Researcher: Which surface of the target does this binder cover? The target is a CobW C-terminal domain-containing protein from Klebsiella pneumoniae, and the design is a 66-residue minibinder.

Target sequence: MFNTSGFMLEEKVVSATPRFHFVAEKQNDVSSIVVELDYPVDISEVSRVMENLLLSFAEQLMRYKGMLWIDGEPNRLLFQGVQRLYSADWDRPWGDETPHSTLVFIGIQLPEEEIRAAFAGLRR

Starting binder: SSRLEFLAFRFIMALISKNYEKAFEILKGLSKEDIEELKKLAAKNIIDPKILEKAKEIFKEFYKRQ

Here is the predicted structure of the unmutated complex.
Amino acid sequence: MFNTSGFMLEEKVVSATPRFHFVAEKQNDVSSIVVELDYPVDISEVSRVMENLLLSFAEQLMRYKGMLWIDGEPNRLLFQGVQRLYSADWDRPWGDETPHSTLVFIGIQLPEEEIRAAFAGLRR
Amino acid sequence: SSRLEFLAFRFIMALISKNYEKAFEILKGLSKEDIEELKKLAAKNIIDPKILEKAKEIFKEFYKRQ
């Protein structure tokens, strides 16, 4: 189950980074952006948006997760990436829940306005 | 269909992430008909020409290994 509360910054810091680098860089630079969409989206259009974001901000983007309401699909799409590791799977159906999309981007000095603008065009 | 659109999404994300081993793994699970459809979806949905060229290299290498 994808859960936005699981994106706490402390979890990233626990990974096996050298202690010197951890102390020198991390106090004020890491940020997270949560994007919420209340309409269904097309998976191919999401793919294009993600391509542009990852190509543009690959060095700043450390982790990303998405729970998506895909047009025409009864099931939630979950995907996530950490650097070059990623996974994506269909999750349980929405059932009685109100469908929606939540995406979380975690990184260094992320361009919030540009990321939000990238998803604004997906409204059907 | 939506299954192939989902697999195309995974394939494209693997290329963007330079996880080419994952891209090959996705192709191994597909019939020849599904691979041809995935090629069309990739050509339609990939924006960056460099990523599209990498996709073509992956397809060529996969067919060579058959």

Modeller: It covers a helix and the neighboring strands. The binder's first helix lies against target I43, M50 and L54 on the helical side, and Y64, F79, Y86 and A88 on the strands. A later binder loop and the adjoining helices meet target R48, E51 and L55. All structures and outcomes here are computed, not measured, and real binding may differ.

Researcher: With the starting binder as the baseline, what does I46→R do?

Modeller: It is a predicted loss. Binder I46 sits in a loop and only grazes target E51. Arginine might seem a natural partner for that glutamate, but the variant has no reliable placement on the target, so nothing supports such a pairing.

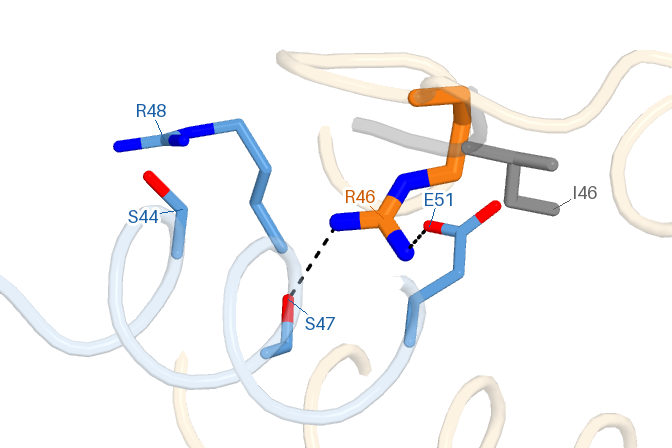
I46→R near target S44, S47, R48 and E51, with the old side chain gray, the new one orange and target residues blue. Throughout, dashed lines are the polar contacts of just the one model drawn; only those that persist from model to model count as bonds in the text.

Researcher: What about F9→Y + M13→F?

Modeller: The variant is predicted to bind worse. In the first helix, binder F9 rests against target I43, S47 and F79, and binder M13 against target M50, Y64 and Y86. An added hydroxyl or a rigid ring could disturb this largely nonpolar patch, but the new arrangement is uncertain and neither edit can be singled out.

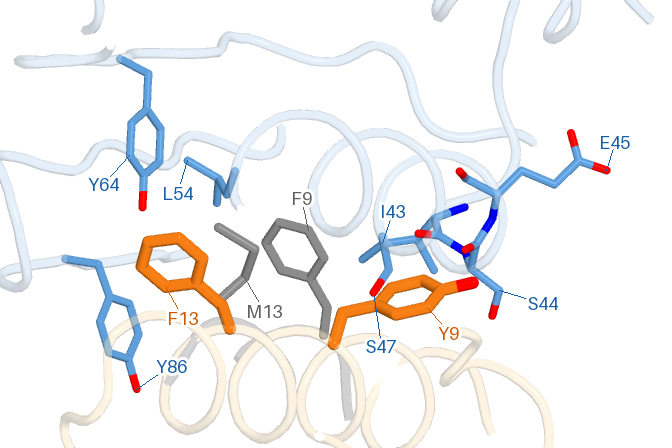
F9→Y + M13→F laid onto the baseline pose, near target I43, S47, L54, Y64 and Y86.

Researcher: And I47→Q?

Modeller: It is computed to be unfavorable. Binder I47, in the loop, lies against target R48 and E51, and its backbone hydrogen-bonds to that glutamate. The glutamine variant cannot be placed with confidence, leaving the cause open.

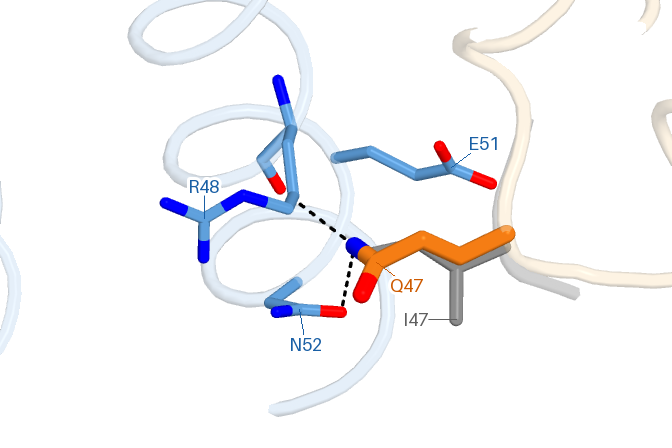
I47→Q beside target R48, E51 and N52.

Researcher: How does I47→Y fare?

Modeller: This variant is expected to be a weaker binder. A broad ring may fit poorly where isoleucine meets the target helix, although there are no dependable new contacts to check that against.

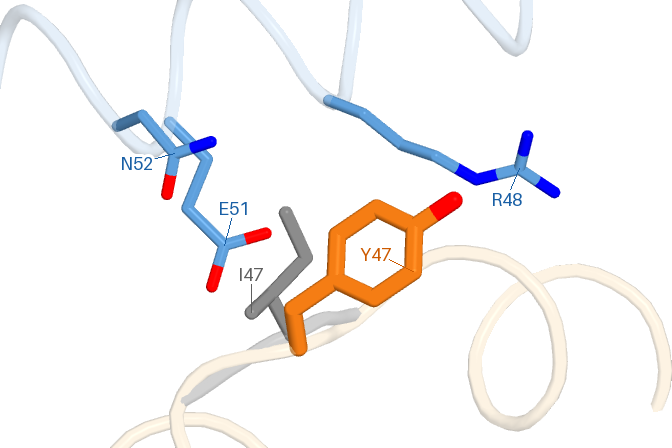
I47→Y laid onto the baseline pose, beside target R48, E51 and N52.

Researcher: What happens with F6→L?

Modeller: It brings a predicted gain and becomes the baseline. Binder F6, in the first helix, touches target L77, A88, D89 and W90, and leucine keeps all but L77. Meanwhile binder F9 reaches target A88 and binder R10 forms a salt bridge with target D89, though binder E5 comes near the like charge of target E73. The smaller side chain may let the helix settle better against the strands.

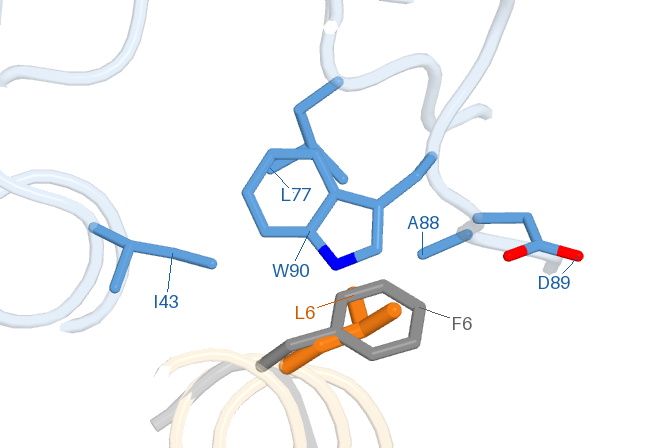
F6→L among target I43, L77, A88, D89 and W90.

Researcher: What does I47→Y do on this baseline?

Modeller: It is predicted to bind far worse. Isoleucine's contacts with target R48 and E51 again give way to an uncertain arrangement, so leucine at binder position 6 does not rescue the tyrosine.

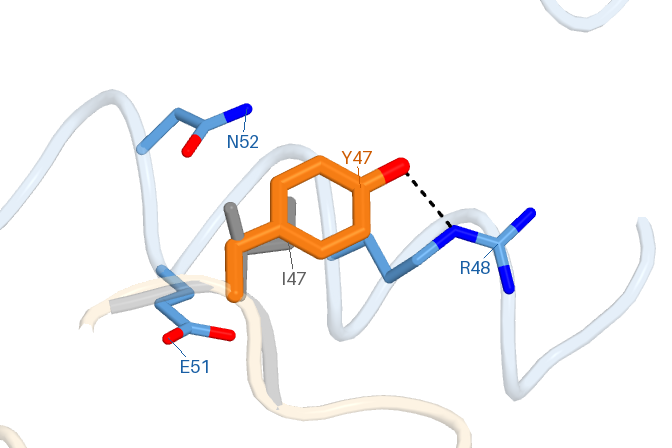
I47→Y next to target R48, E51 and N52.

Researcher: And L6→I + N19→H?

Modeller: Together they give a large predicted loss. Binder L6 lies on target A88, D89 and W90, while binder N19, in the loop after the first helix, hydrogen-bonds to the backbone of target R84. Isoleucine branches closer to the backbone than leucine, and histidine places its polar atoms differently from asparagine. Either could matter, but no clear binding geometry emerges.

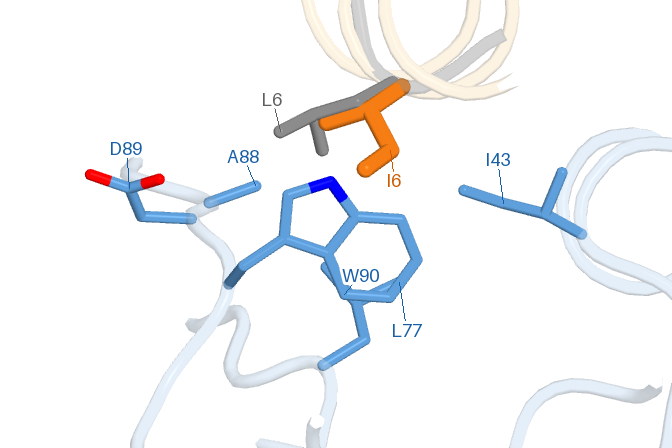
L6→I laid onto the baseline pose, near target L77, A88, D89 and W90.

Researcher: How about L6→W + I16→R?

Modeller: The variant is expected to be a much weaker binder. Binder I16, toward the end of the first helix, contacts target E51, L54 and L55. Arginine would bring charge beside those leucines, and tryptophan might crowd the strands where binder L6 sits. Without a trustworthy structure or separate edits, both remain guesses.

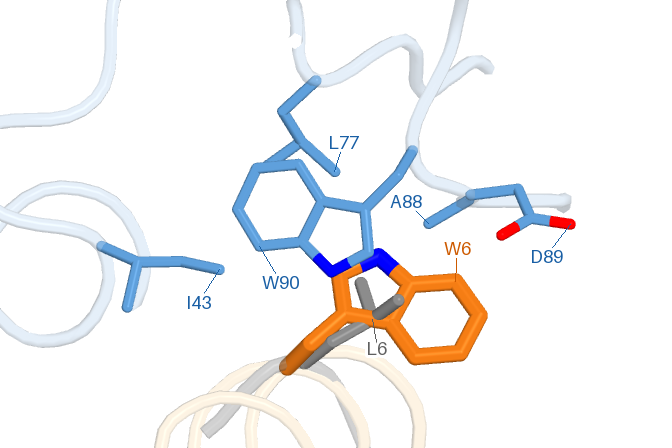
L6→W laid onto the baseline pose, near target L77, A88, D89 and W90.

Researcher: What comes of I12→L + S17→G?

Modeller: The pair is computed to be strongly unfavorable. In the first helix, binder I12 only brushes target S47, and binder S17 leans on target R84. Glycine removes that side chain and tends to loosen helices, but the variant's placement is unresolved and the leucine may contribute too.

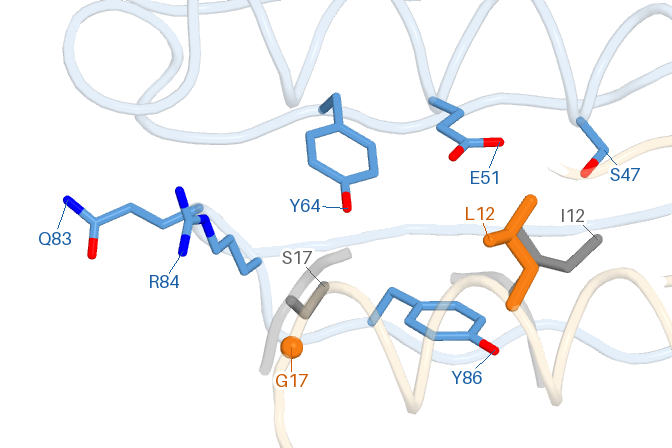
I12→L + S17→G with target S47, E51, Y64, R84 and Y86.

Researcher: And M13→W?

Modeller: That is a large predicted loss. Binder M13 reaches between the target's helix and strands, touching M50, Y64 and Y86. Flexible methionine can plausibly follow a space that tryptophan's rigid double ring cannot, though the variant yields no reliable complex to show a clash.

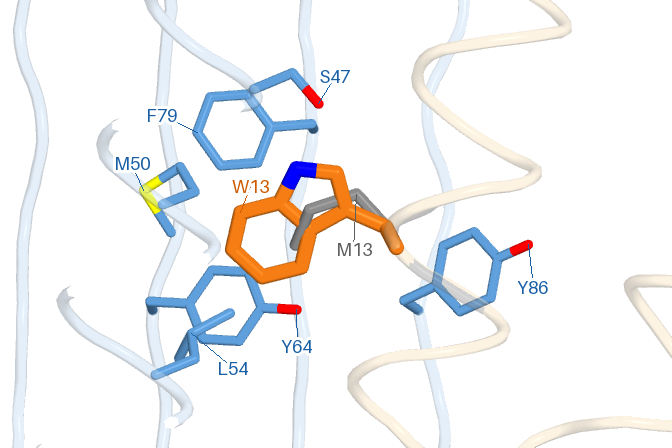
M13→W laid onto the baseline pose, among target M50, L54, Y64, F79 and Y86.

Researcher: What does I16→A do?

Modeller: It is predicted to bind far better and is carried forward. Isoleucine touches target E51, L54 and L55, while alanine keeps E51 and L54. Binder N45 also loses its hydrogen bond to target S44, and binder I47 its packing against target E51. These lost contacts do not explain the gain. Alanine favors helices and may relieve crowding against the target, but that is an inference.

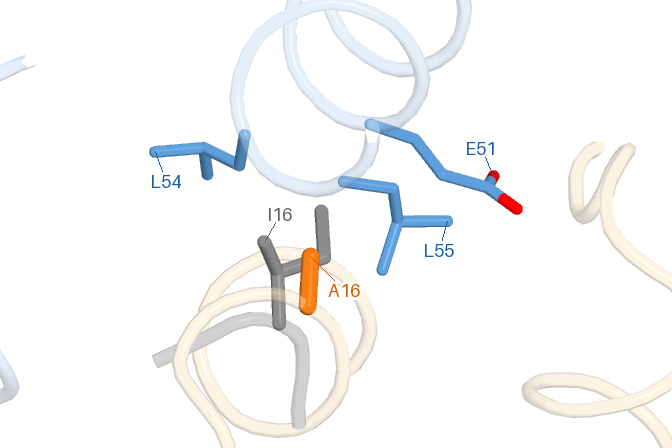
I16→A facing target E51, L54 and L55.

Researcher: What about A8→L?

Modeller: It is computed to be highly unfavorable. Neither residue at this first-helix position keeps a steady contact with the target. Elsewhere, binder I12 gains contact with target S47 and E51, while binder N45 stops touching target S44. The extra bulk may shift the binder's own helices, affecting the interface indirectly.

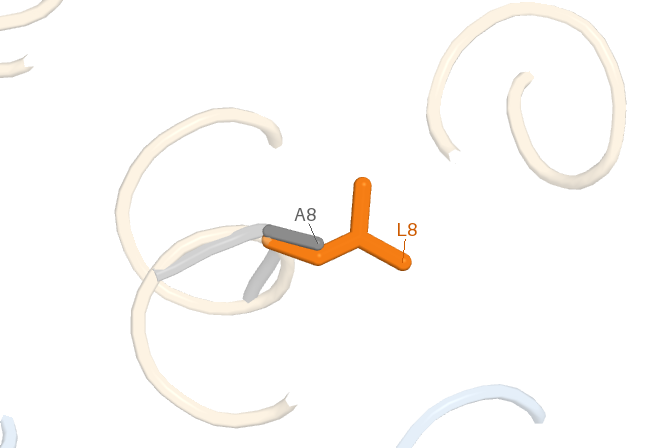
A8→L, with no target residue close enough to be drawn.

Researcher: And R10→K?

Modeller: Predicted binding is about unchanged, and the baseline keeps arginine. In the first helix, both residues touch target A88, hydrogen-bond to its backbone, and bond through their own backbone to target Y86. Lysine lacks the salt bridge to target D89 but adds packing against Y86. Either that compensates, or the bridge contributes little.

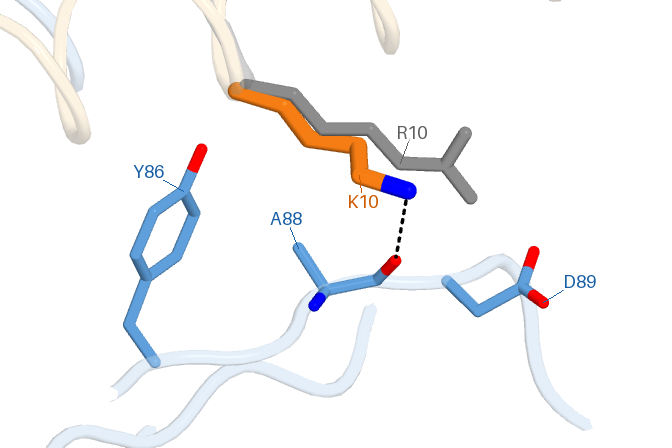
R10→K alongside target Y86, A88 and D89.

Researcher: How does L6→H + I47→K fare?

Modeller: It is expected to be a far weaker binder. A polar ring replaces binder L6 against target A88, D89 and W90, and a positive charge replaces binder I47 beside target R48. Poorer packing and charge repulsion are both plausible, but the complex is too uncertain to show either.

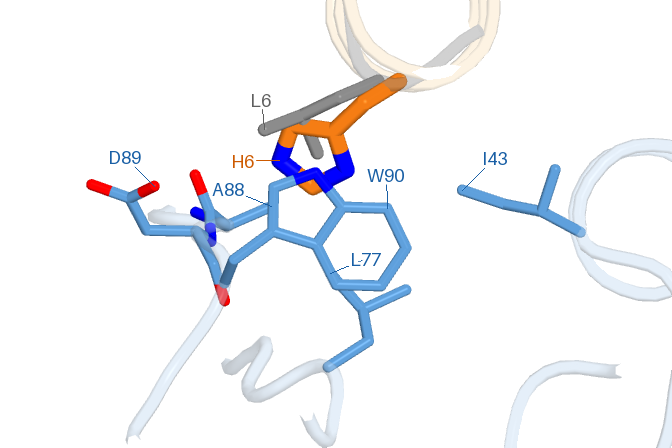
L6→H laid onto the baseline pose, near target L77, A88, D89 and W90.

Researcher: What happens with I47→W?

Modeller: It gives a large predicted loss. Isoleucine rests on target R48 with its backbone bonded to target E51, whereas the tryptophan variant finds no convincing fit. Together with the tyrosine variants, this suggests that the loop position accommodates aromatic rings poorly.

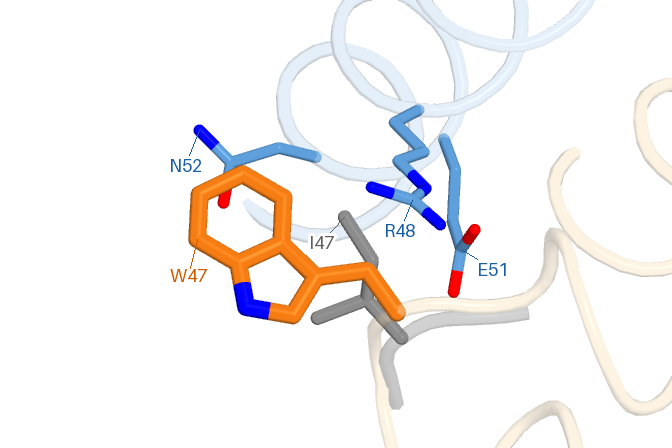
I47→W beside target R48, E51 and N52.

Researcher: And M13→F by itself?

Modeller: It is predicted to bind much worse. In this baseline, binder M13 is surrounded by target M50, L54, Y64, F79 and Y86. The phenylalanine's contacts are uncertain, but as with tryptophan, being hydrophobic is apparently not enough. The pocket seems to need a slender, flexible chain.

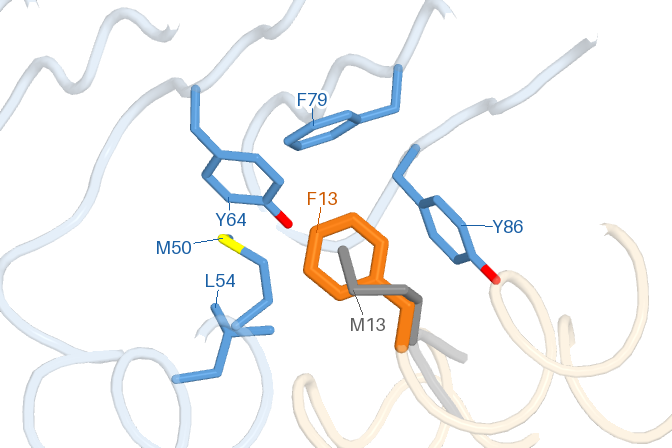
M13→F among target M50, L54, Y64, F79 and Y86.

Researcher: What about E5→G + I47→Q?

Modeller: The pair is computed to be favorable, and both edits enter the baseline. Binder E5, in the first helix, touches target I43 but sits near the negative target E73. Glycine removes that charge and only skims I43. Binder Q47 keeps the packing against target R48 and the backbone bond to target E51, and adds a hydrogen bond to the backbone of R48. Binder N45 loses contact with target S44.

Reduced repulsion or the new bond could help, but neither edit can take the credit. I47→Q alone is a predicted loss on the starting binder, so its effect may depend on the surrounding sequence, or the glycine may outweigh it.

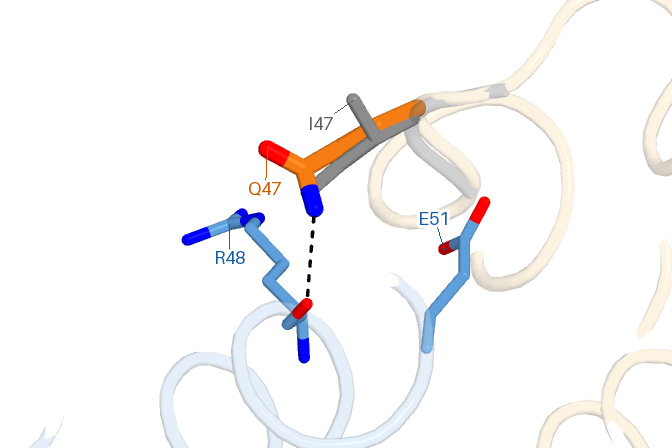
I47→Q with target R48 and E51.

Researcher: What does N19→S do?

Modeller: It is a large predicted loss. Serine keeps the loop's hydrogen bond to the backbone of target R84, but neighboring binder K18 loses its own backbone bond to R84. New hydrogen bonds join binder K22 to the backbone of target Y86, and binder N45 to target S44. Asparagine may hold the loop in a better shape, though these contacts hardly explain the size of the loss.

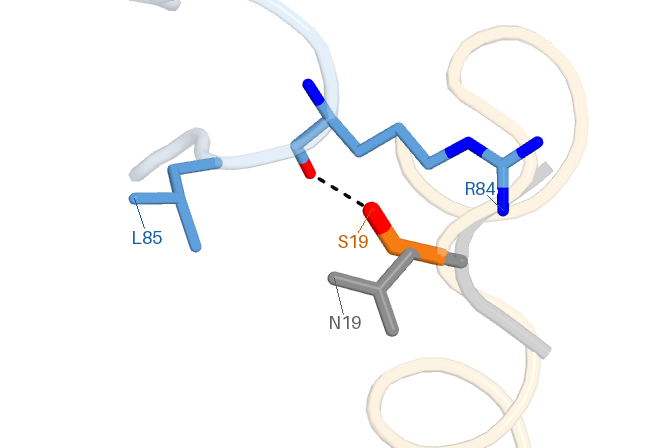
N19→S near target R84 and L85.

Researcher: And I51→L?

Modeller: The variant is expected to be a stronger binder and becomes the baseline. At this position in the binder's fourth helix, both side chains lie against target E51 and L55, so the contacts offer no explanation. Leucine's shape or its greater preference for helices may help.

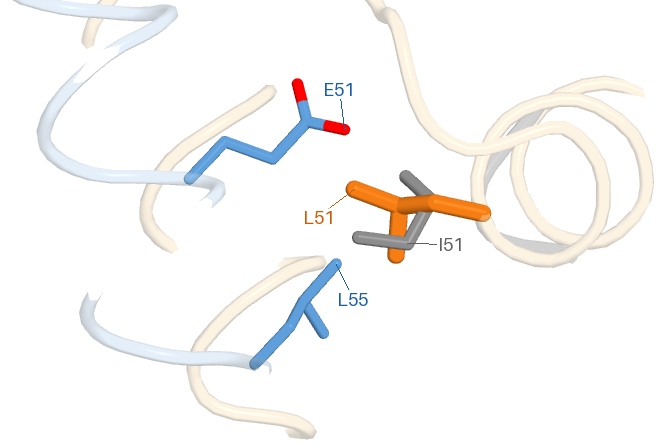
I51→L against target E51 and L55.

Researcher: Which design is best overall?

Modeller: The one carrying E5→G + F6→L + I16→A + I47→Q + I51→L. It is predicted to bind far better than the start, and its interface is modelled with confidence.

Final binder: SSRLGLLAFRFIMALASKNYEKAFEILKGLSKEDIEELKKLAAKNIQDPKLLEKAKEIFKEFYKRQ

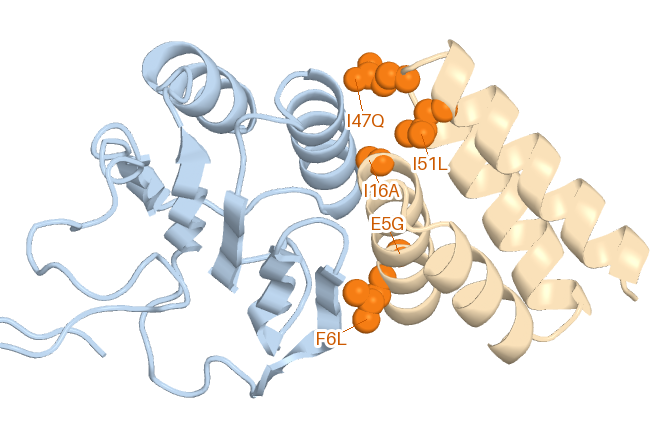
The final complex, with the target pale blue, the binder pale orange and side chains that differ from the start as orange spheres.

Researcher: What does this target want from a binder?

Modeller: The predictions favor a first helix with carefully sized nonpolar side chains: leucine at 6 against target A88, D89 and W90, methionine at 13 between the target's helix and strands, and a small alanine at 16 against target L54. Binder F9 spans target I43, V46, S47, F79 and A88, though no variant isolates its contribution. At binder position 10, arginine and lysine serve about equally, both hydrogen-bonding to the target strand.

Around that core, they favor asparagine at binder 19 beside target R84, leucine at binder 51 against target E51 and L55, and a loop whose backbone at 47 and 48 bonds to target E51. Glutamine at binder 47 is supported only alongside glycine at 5, and its extra hydrogen bond does not persist in the final complex. The predictions argue against aromatic rings at binder 13 or 47, arginine at 46, serine at 19, and leucine at 8, even though that position has no steady contact with the target.